# Engineering a nanobody against the phosphatase KdsC

The target was 3-deoxy-D-manno-octulosonate 8-phosphate phosphatase KdsC from Planctomycetota.

Target sequence: MTHPAAEQVRLLCLDVDGVLTDGAIRIDDHGIETKAFHVRDGAGIRMWMRLGYRVAIITGRSGNAVMHRARELGIPYVIQGSKSKLDAFRDVLATCDLTASQAAMIGDDLPDLGIMRLCGYPIAVADAVLEVREAAEYVTMRIGGKGAVREAIEHLLRAREEWDDALALYA

Starting nanobody, numbered sequentially rather than by an antibody scheme: QVQLQESGGGLVEAGGSLRLSCLGSGLISSFRLVGWFRQAPGKEREFVASIVLSDGYTNYADSVKGRFTISRDNAKNTVYLQMSSLKPEDTAVYYCAGFRRGGRPVWGQGTQVTVSS

Folding the sequences together gives this model.
Amino acid sequence: MTHPAAEQVRLLCLDVDGVLTDGAIRIDDHGIETKAFHVRDGAGIRMWMRLGYRVAIITGRSGNAVMHRARELGIPYVIQGSKSKLDAFRDVLATCDLTASQAAMIGDDLPDLGIMRLCGYPIAVADAVLEVREAAEYVTMRIGGKGAVREAIEHLLRAREEWDDALALYA
Amino acid sequence: QVQLQESGGGLVEAGGSLRLSCLGSGLISSFRLVGWFRQAPGKEREFVASIVLSDGYTNYADSVKGRFTISRDNAKNTVYLQMSSLKPEDTAVYYCAGFRRGGRPVWGQGTQVTVSS
Repeated sequence: MTHPAAEQVRLLCLDVDGVLTDGAIRIDDHGIETKAFHVRDGAGIRMWMRLGYRVAIITGRSGNAVMHRARELGIPYVIQGSKSKLDAFRDVLATCDLTASQAAMIGDDLPDLGIMRLCGYPIAVADAVLEVREAAEYVTMRIGGKGAVREAIEHLLRAREEWDDALALYA
Repeated sequence: QVQLQESGGGLVEAGGSLRLSCLGSGLISSFRLVGWFRQAPGKEREFVASIVLSDGYTNYADSVKGRFTISRDNAKNTVYLQMSSLKPEDTAVYYCAGFRRGGRPVWGQGTQVTVSS
């Protein structure tokens, strides 16, 4: 089934903790933070970008793990440590020359609501808090860090009839 | 019935340059995006670069980033791949593909690029 708002998405905005990860904060005795990312989410992000669409990471936390993952995947827009996720979102839109109606946001927690209420296609992971799930046009079956981002990307590509195009990337 | 034709392949020494062309009548009106792909002997076809025809937004495989540049000339219905600092591992048949919503990509016949060491 085609969803007109999902079809217009050109930019996918992602939270990190609780979306790309399961939300666990792993800090060792030396204060070194590590994160666990899902390989299928990475593959989904690559196929989305290779089909000419954009990805941005917008997170309130700062850390090198996110930058390493973004560099590995080729994600050009990474905003960490922002006091206002909504301001960061508007900056990304301006940089991409896109409108809010052309963006999706995948969120899990209350700081994501500002973007989700403004964007064209708000998405929640399965284990998002209630208010985030209620704001979403699509709630994934998978939880954060366990393939939810990949599922959302497949959903967006199917809504525009581009799943076969994505498969053609991997002949 | 849109057909794509690659050209510009050939033999080149390592460190050299080539420019590939992907020409198609109706390319701009038929496709949203054009991609370059390559297939080396005994390997699977891999993504090289893509360009959105309406606004020129590009994406590159990590292995070619900084060395290859994809561009378009919409008036000529042509997409280019400028390859620089070529390495023996860039040896492959290069294909262009046109992508449109609601259909399968249209593929060219391929052009051979051979990089001698």

Every gain, loss or lack of change described here was estimated by computation, as were the structures, and nothing was measured.

## 1. R32D, L33Y and F99R

In the binder's CDR1, R32 formed a salt bridge with target E162, lay against Y53, and hydrogen-bonded to Y53 and the L51 backbone. Binder L33 touched target L51, while F99 in CDR3 met target L51 and D165.

The triple change was predicted to bind far more weakly than the starting design, and it had no reliable pose. A negative charge near target E162 and poorer hydrophobic cover for L51 were both plausible causes.

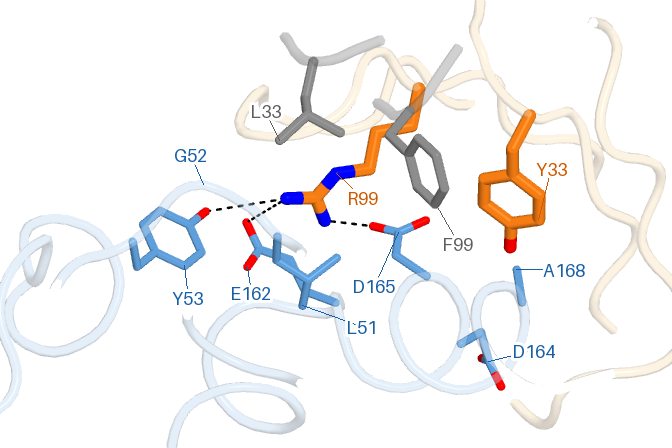
F99R and L33Y near target L51, Y53 and D165, with old side chains in gray, new ones in orange and target residues in blue. Throughout, dashed lines are the polar contacts of just the one model drawn; a bond that most other predictions lack is treated as absent in the text.

## 2. R32S and G103E

This design shortened binder R32, the link to target L51, Y53 and E162, and put glutamate at CDR3's G103, which had only grazed target D165.

A large reduction in affinity was expected, and the binder could not be placed with confidence. Serine probably lacked arginine's reach, and the acidic target surface may have repelled the glutamate.

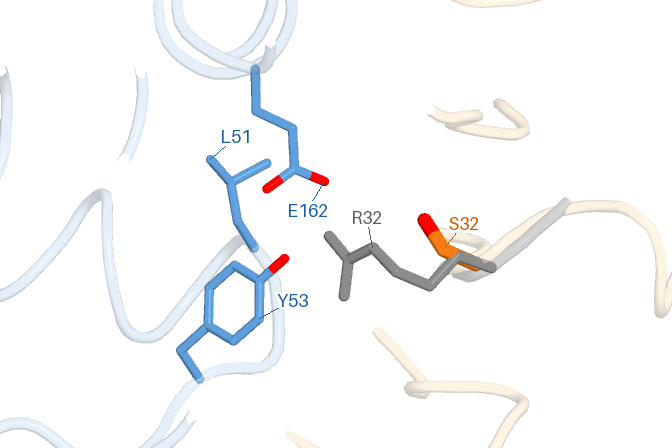
R32S overlaid on the earlier pose, with target L51, Y53 and E162.

## 3. D55T

Binder D55, in CDR2, made only marginal contact with target R54.

Threonine was expected to enhance affinity, and this design became the running best. T55 had no persistent contact with the target, but binder R101 in CDR3 gained a salt bridge with target E162. The local contacts did not explain the gain, which may have been indirect.

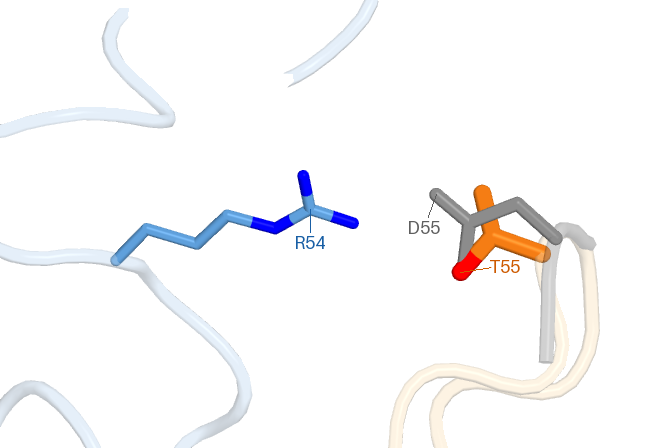
D55T beside target R54.

## 4. V52D

V52, in the binder's CDR2, rested against the target's loop residue G52.

With aspartate there, the nanobody was predicted to bind much more weakly, and no dependable pose emerged. Glycine leaves its backbone open to close contact with a small hydrophobic group. Aspartate would probably have lost water there without finding a compensating partner.

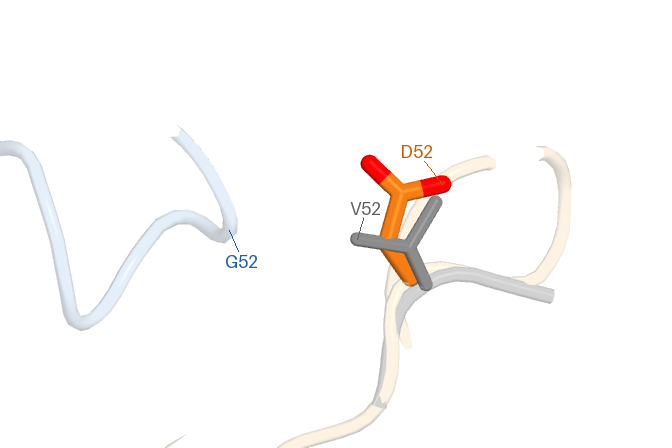
V52D superimposed on the earlier pose, next to target G52.

## 5. Y57L, N59Y and G102Y

In CDR2, binder Y57 lay against target G52 and R54, while binder N59 touched target M49 and R50 and hydrogen-bonded to the M49 backbone. In CDR3, G102 shared a backbone-to-backbone hydrogen bond with target E161.

The combination was predicted to bind more tightly, so all three changes joined D55T in the running best. L57 kept the contact with target R54. Y59 still met target M49 and R50 and now hydrogen-bonded to the L73 backbone, whereas Y102 only brushed target E161. Binder R101 gained hydrogen bonds with target R160 and D165 and lost one with E7. Tyrosine's longer reach at 59 was an appealing explanation, although this design did not isolate it.

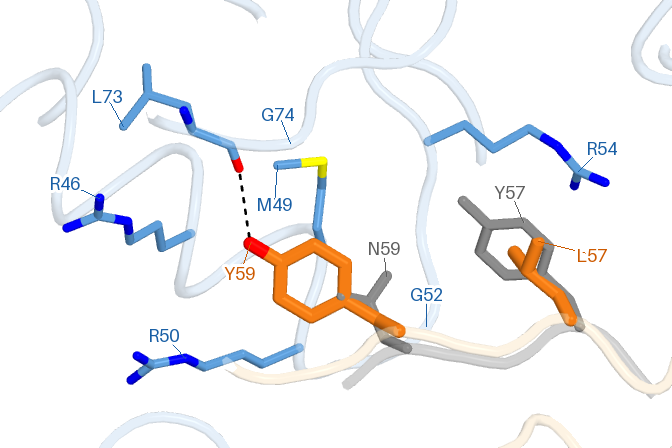
N59Y and Y57L with target M49, R50, R54 and L73.

## 6. S50H, Y59R and G103L

Binder S50 in CDR2 hydrogen-bonded to the backbone of target R50. Binder Y59 spanned target M49, R50 and L73, and binder G103 skimmed target D165.

These changes were expected to reduce affinity sharply, leaving no trustworthy model of the complex. Histidine may have been too bulky for serine's place, and arginine at 59 would have brought positive charge toward target R46 and R50.

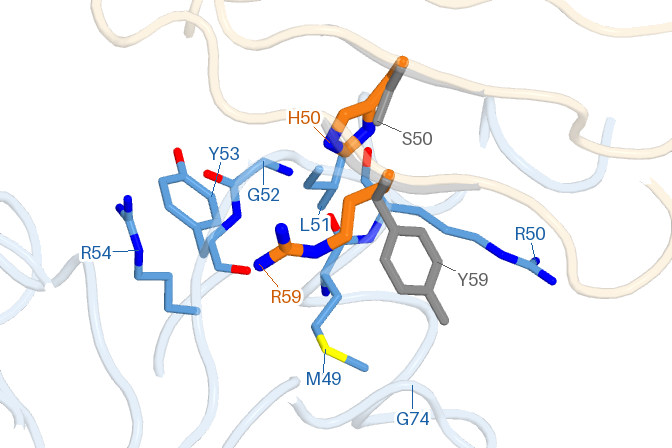
Y59R and S50H overlaid on the earlier pose, with target M49, R50 and L51.

## 7. L33I

Binder L33, the CDR1 residue resting on target L51, was exchanged for its isomer.

Predicted binding became far weaker, and the pose was uncertain. Because the two residues are similar in size and hydrophobicity, shape was the likely issue. Isoleucine branches closer to the backbone, which may have spoiled the fit against target L51 or altered the binder's loop.

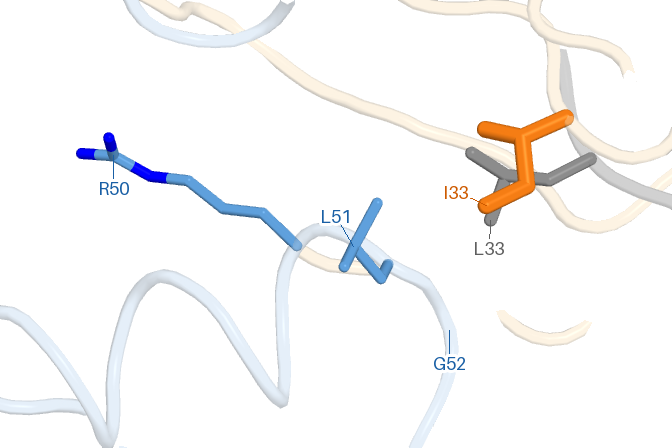
L33I with target R50, L51 and G52.

## 8. R32Y, V52F and L57S

Binder R32 engaged target L51, Y53 and E162. In CDR2, V52 touched target G52 and L57 touched target R54.

Affinity was expected to fall steeply, and no convincing arrangement was found. Tyrosine could not form the salt bridge, phenylalanine may have crowded the target backbone, and serine offered little nonpolar surface. Any of these could have contributed.

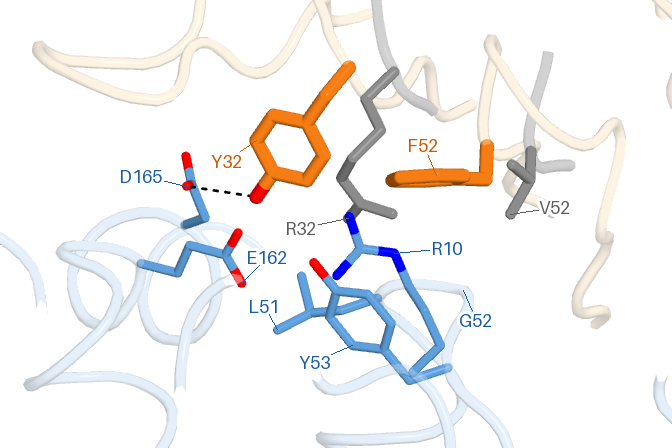
R32Y and V52F near target L51, G52, Y53 and E162.

## 9. Y59H

Binder Y59 lay across target M49 and R50 and hydrogen-bonded to the backbone of L73.

The histidine version was predicted to bind far more weakly. H59 retained the contacts with target M49 and R50 but not the bond to L73, presumably because it was too short. Elsewhere, binder R45 lost a hydrogen bond with target A168, and binder R101 lost those with target R160 and D165. An aromatic ring alone seemed insufficient.

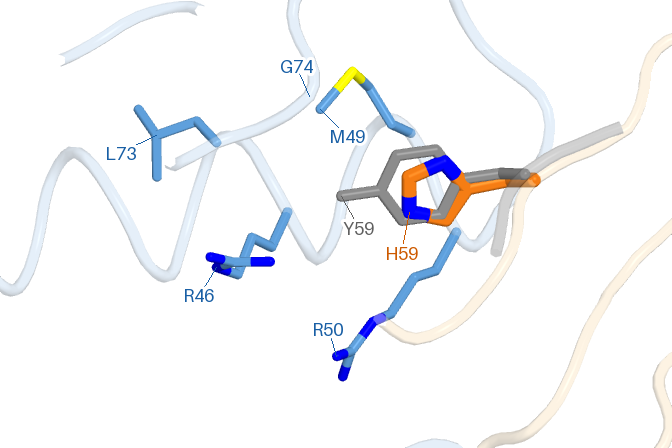
Y59H among target M49, R50, L73 and G74.

## 10. L57Y and Y59N

Both CDR2 positions returned to their starting residues, while binder Y102 stayed. L57 had touched target R54, and Y59 had contacted target M49, R50 and L73.

The reversal was expected to reduce affinity greatly. Y57 regained target G52, but N59 met only target M49 and R50, and binder R101 lost contacts with target R160 and E162. This suggested that the gain in design 5 came from the CDR2 pair rather than from Y102.

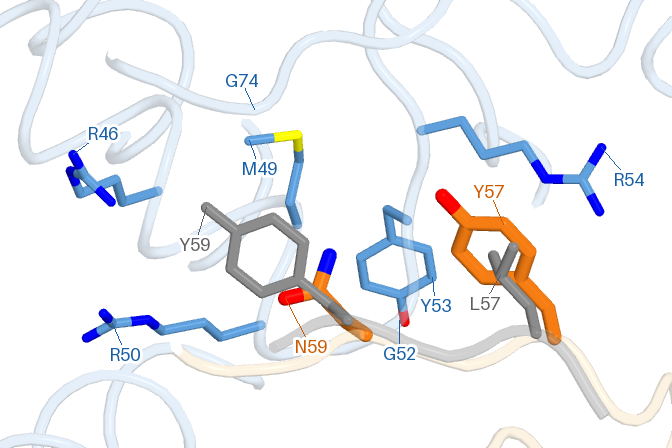
Y59N and L57Y with target M49, R50, G52 and R54.

## 11. Y102G and R104G

In the binder's CDR3, Y102 made only glancing contact with target E161, and R104 had no lasting partner on the target.

With both as glycine, the design was predicted to bind more tightly and became the running best. The backbones of G102 and G104 each hydrogen-bonded to target D165. Binder R101 recovered its bond to the target E7 backbone while giving up those to R160 and D165, and binder R45 lost its bond to target A168. Glycine's flexibility may have let the loop turn its backbone toward the aspartate.

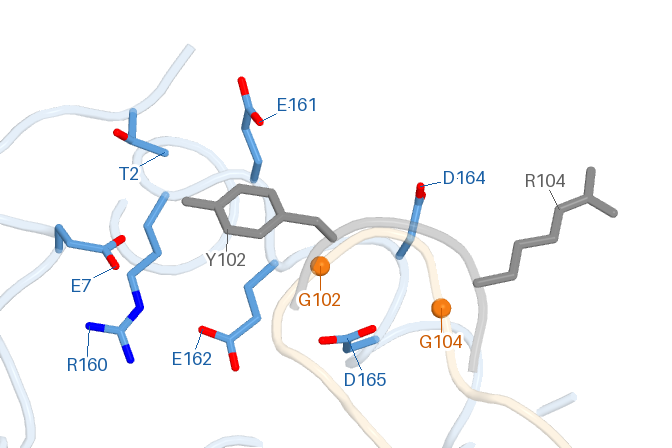
Y102G and R104G near target E161, D164 and D165.

## 12. G103N

Binder G103, between the two new glycines, lightly touched target E161, D164 and D165.

Predicted affinity was essentially unchanged, so the running best kept glycine. N103 made only faint contact with target E161 and D165. The position apparently had room for a modest neutral side chain but offered it little to hold.

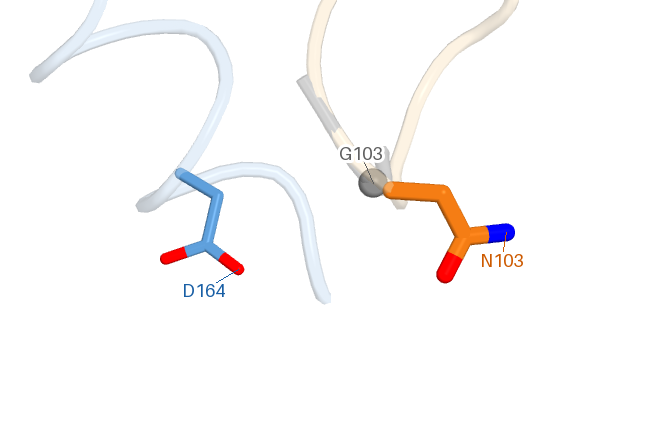
G103N beside target D164.

## 13. F99K and P105I

In CDR3, binder F99 sat against target L51 and D165, and binder P105 against target A168.

Much weaker binding was predicted, with no well-defined pose. Lysine might have paired with target D165, but it probably could not replace the ring's broad contact with L51. Removing proline may also have loosened the loop, and the two effects could not be separated.

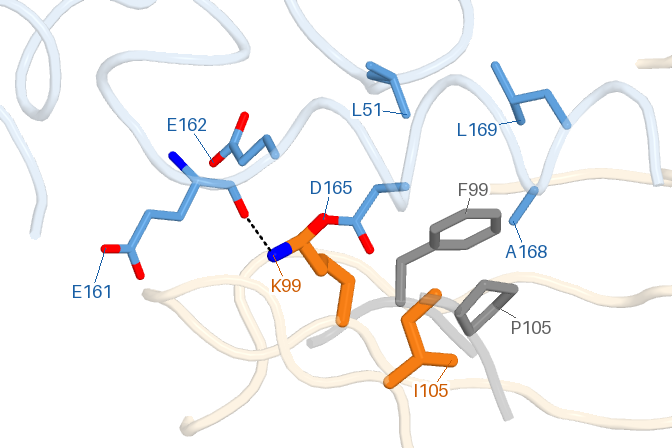
F99K and P105I with target L51, D165, A168 and L169.

## 14. R101S and P105R

Binder R101 formed a salt bridge with target E162, hydrogen-bonded to Y53 and the E7 backbone, and lay along E7, R160 and E162, despite the nearby positive charges of R10 and R160. Binder P105 touched target A168.

The pair was expected to reduce affinity severely. S101 scarcely reached target E162, while R105 kept the A168 contact and formed a salt bridge with target D165. The pose shifted: binder R32 also paired with target D165, framework F37 moved from target L169 to A168, and framework F47 moved from target R50 to L169. Binder S50 lost its bond to target R50. The new salt bridges apparently did not make up for the lost contacts.

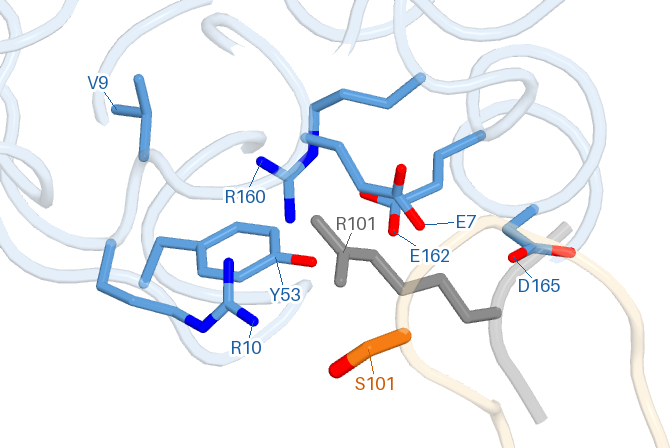
R101S among target E7, R10, Y53, R160 and E162.

## 15. L57Y, G103R and G104R

Binder L57 contacted target R54. In CDR3, G103 skirted target E161, D164 and D165, and the G104 backbone hydrogen-bonded to D165.

This design was predicted to bind more weakly. Y57 touched target G52 and R54, but R103 only grazed target D165 and R104 found no stable partner. The backbone of binder G102 switched from target D165 to E161, and framework D62 lost its salt bridge with target R46. Added positive charge seemed a poor substitute for the backbone bonds, though the change at 57 may also have mattered.

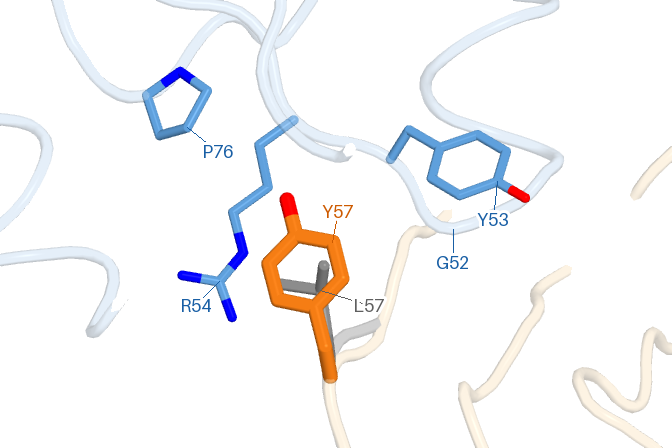
L57Y with target G52, Y53 and R54.

## 16. R32E, R101S and G102F

Binder R32 and R101 both formed salt bridges with target E162 and hydrogen bonds with Y53. The backbone of binder G102 bonded to target D165.

A large loss of affinity was expected, and the binder's placement was unreliable. The likeliest reason was that target E162 lost both partners and faced a like charge instead. Phenylalanine may also have restricted the glycine-rich loop.

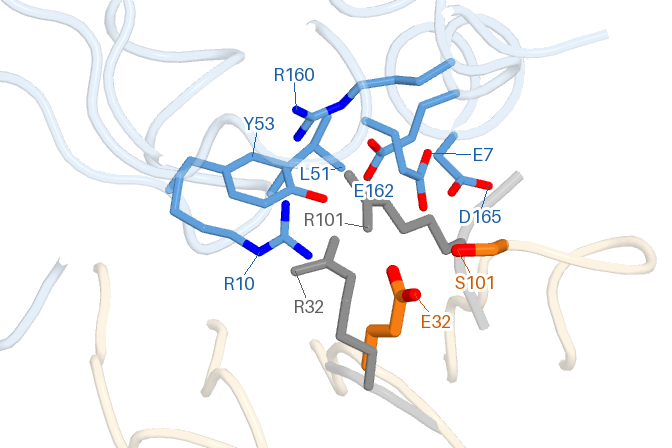
R101S and R32E laid over the earlier pose, with target E7, Y53, R160 and E162.

## 17. Y59L

Leucine replaced binder Y59, which covered target M49 and R50 and bonded to the L73 backbone.

The change was expected to reduce affinity. L59 preserved the contacts with target M49 and R50, but its side chain could not hydrogen-bond to L73. Binder S50 and D62 also lost their links to target R50 and R46, respectively. As with histidine, the result pointed to tyrosine's length and hydroxyl as the useful features.

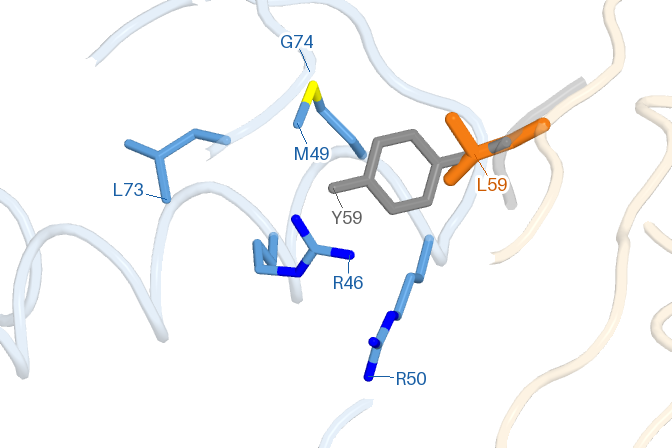
Y59L near target R46, M49, R50 and L73.

## 18. R32Y and Y59N

Binder R32 held target L51, Y53 and E162, while binder Y59 reached target M49, R50 and L73.

Changing both was predicted to weaken binding greatly, and no credible pose remained. The design probably sacrificed both a salt bridge to target E162 and the hydrogen bond to L73, in unknown shares of the damage.

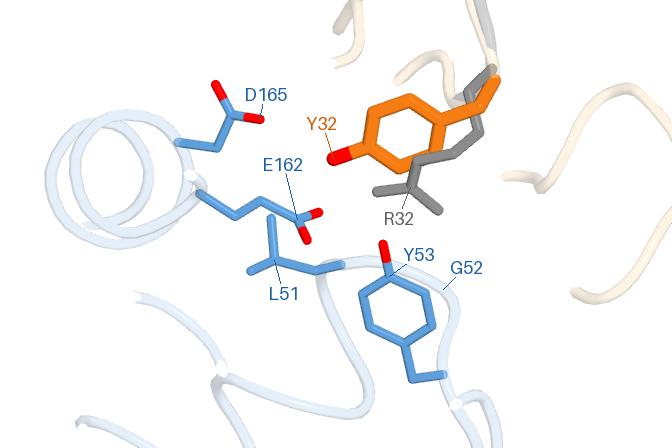
R32Y superimposed on the earlier pose, with target L51, Y53 and E162.

## The overall best and what this target wants

Design 11 was the overall best and was predicted to bind far more tightly than the starting nanobody, with a confidently modelled interface. It carried D55T, Y57L, N59Y and R104G, with position 102 back at its original glycine.

Final sequence: QVQLQESGGGLVEAGGSLRLSCLGSGLISSFRLVGWFRQAPGKEREFVASIVLSTGLTYYADSVKGRFTISRDNAKNTVYLQMSSLKPEDTAVYYCAGFRRGGGPVWGQGTQVTVSS

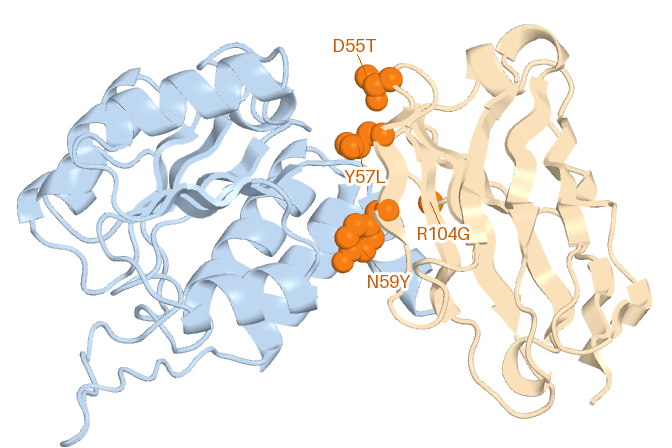
The whole final complex, with the target in pale blue, the binder in pale orange and side chains that differ from the start as orange spheres.

The predictions favored arginine at binder positions 32 and 101, both engaging target Y53 and E162. Every design that replaced either was predicted to bind far more weakly, although neither was changed alone.

Around target L51 and G52, the preference was for closely fitted hydrophobic side chains: binder L33, V52 and probably F99. Isoleucine at 33 and aspartate at 52 were each enough to cause a large predicted loss. At binder 59, tyrosine was favored over histidine and leucine, probably because it both covered target M49 and R50 and reached the L73 backbone. Threonine was preferred to aspartate at 55, while the roles of binder S50, L57 and P105 were never isolated. Framework F37, R45, F47 and D62 also made contacts but went untested.

Near target D165, the predictions favored a glycine-rich CDR3 that bonded through its backbone at 102 and 104, with asparagine tolerated at 103. They argued against removing the two anchoring arginines, putting charge into the hydrophobic contacts, or adding arginines merely because the nearby target surface was acidic.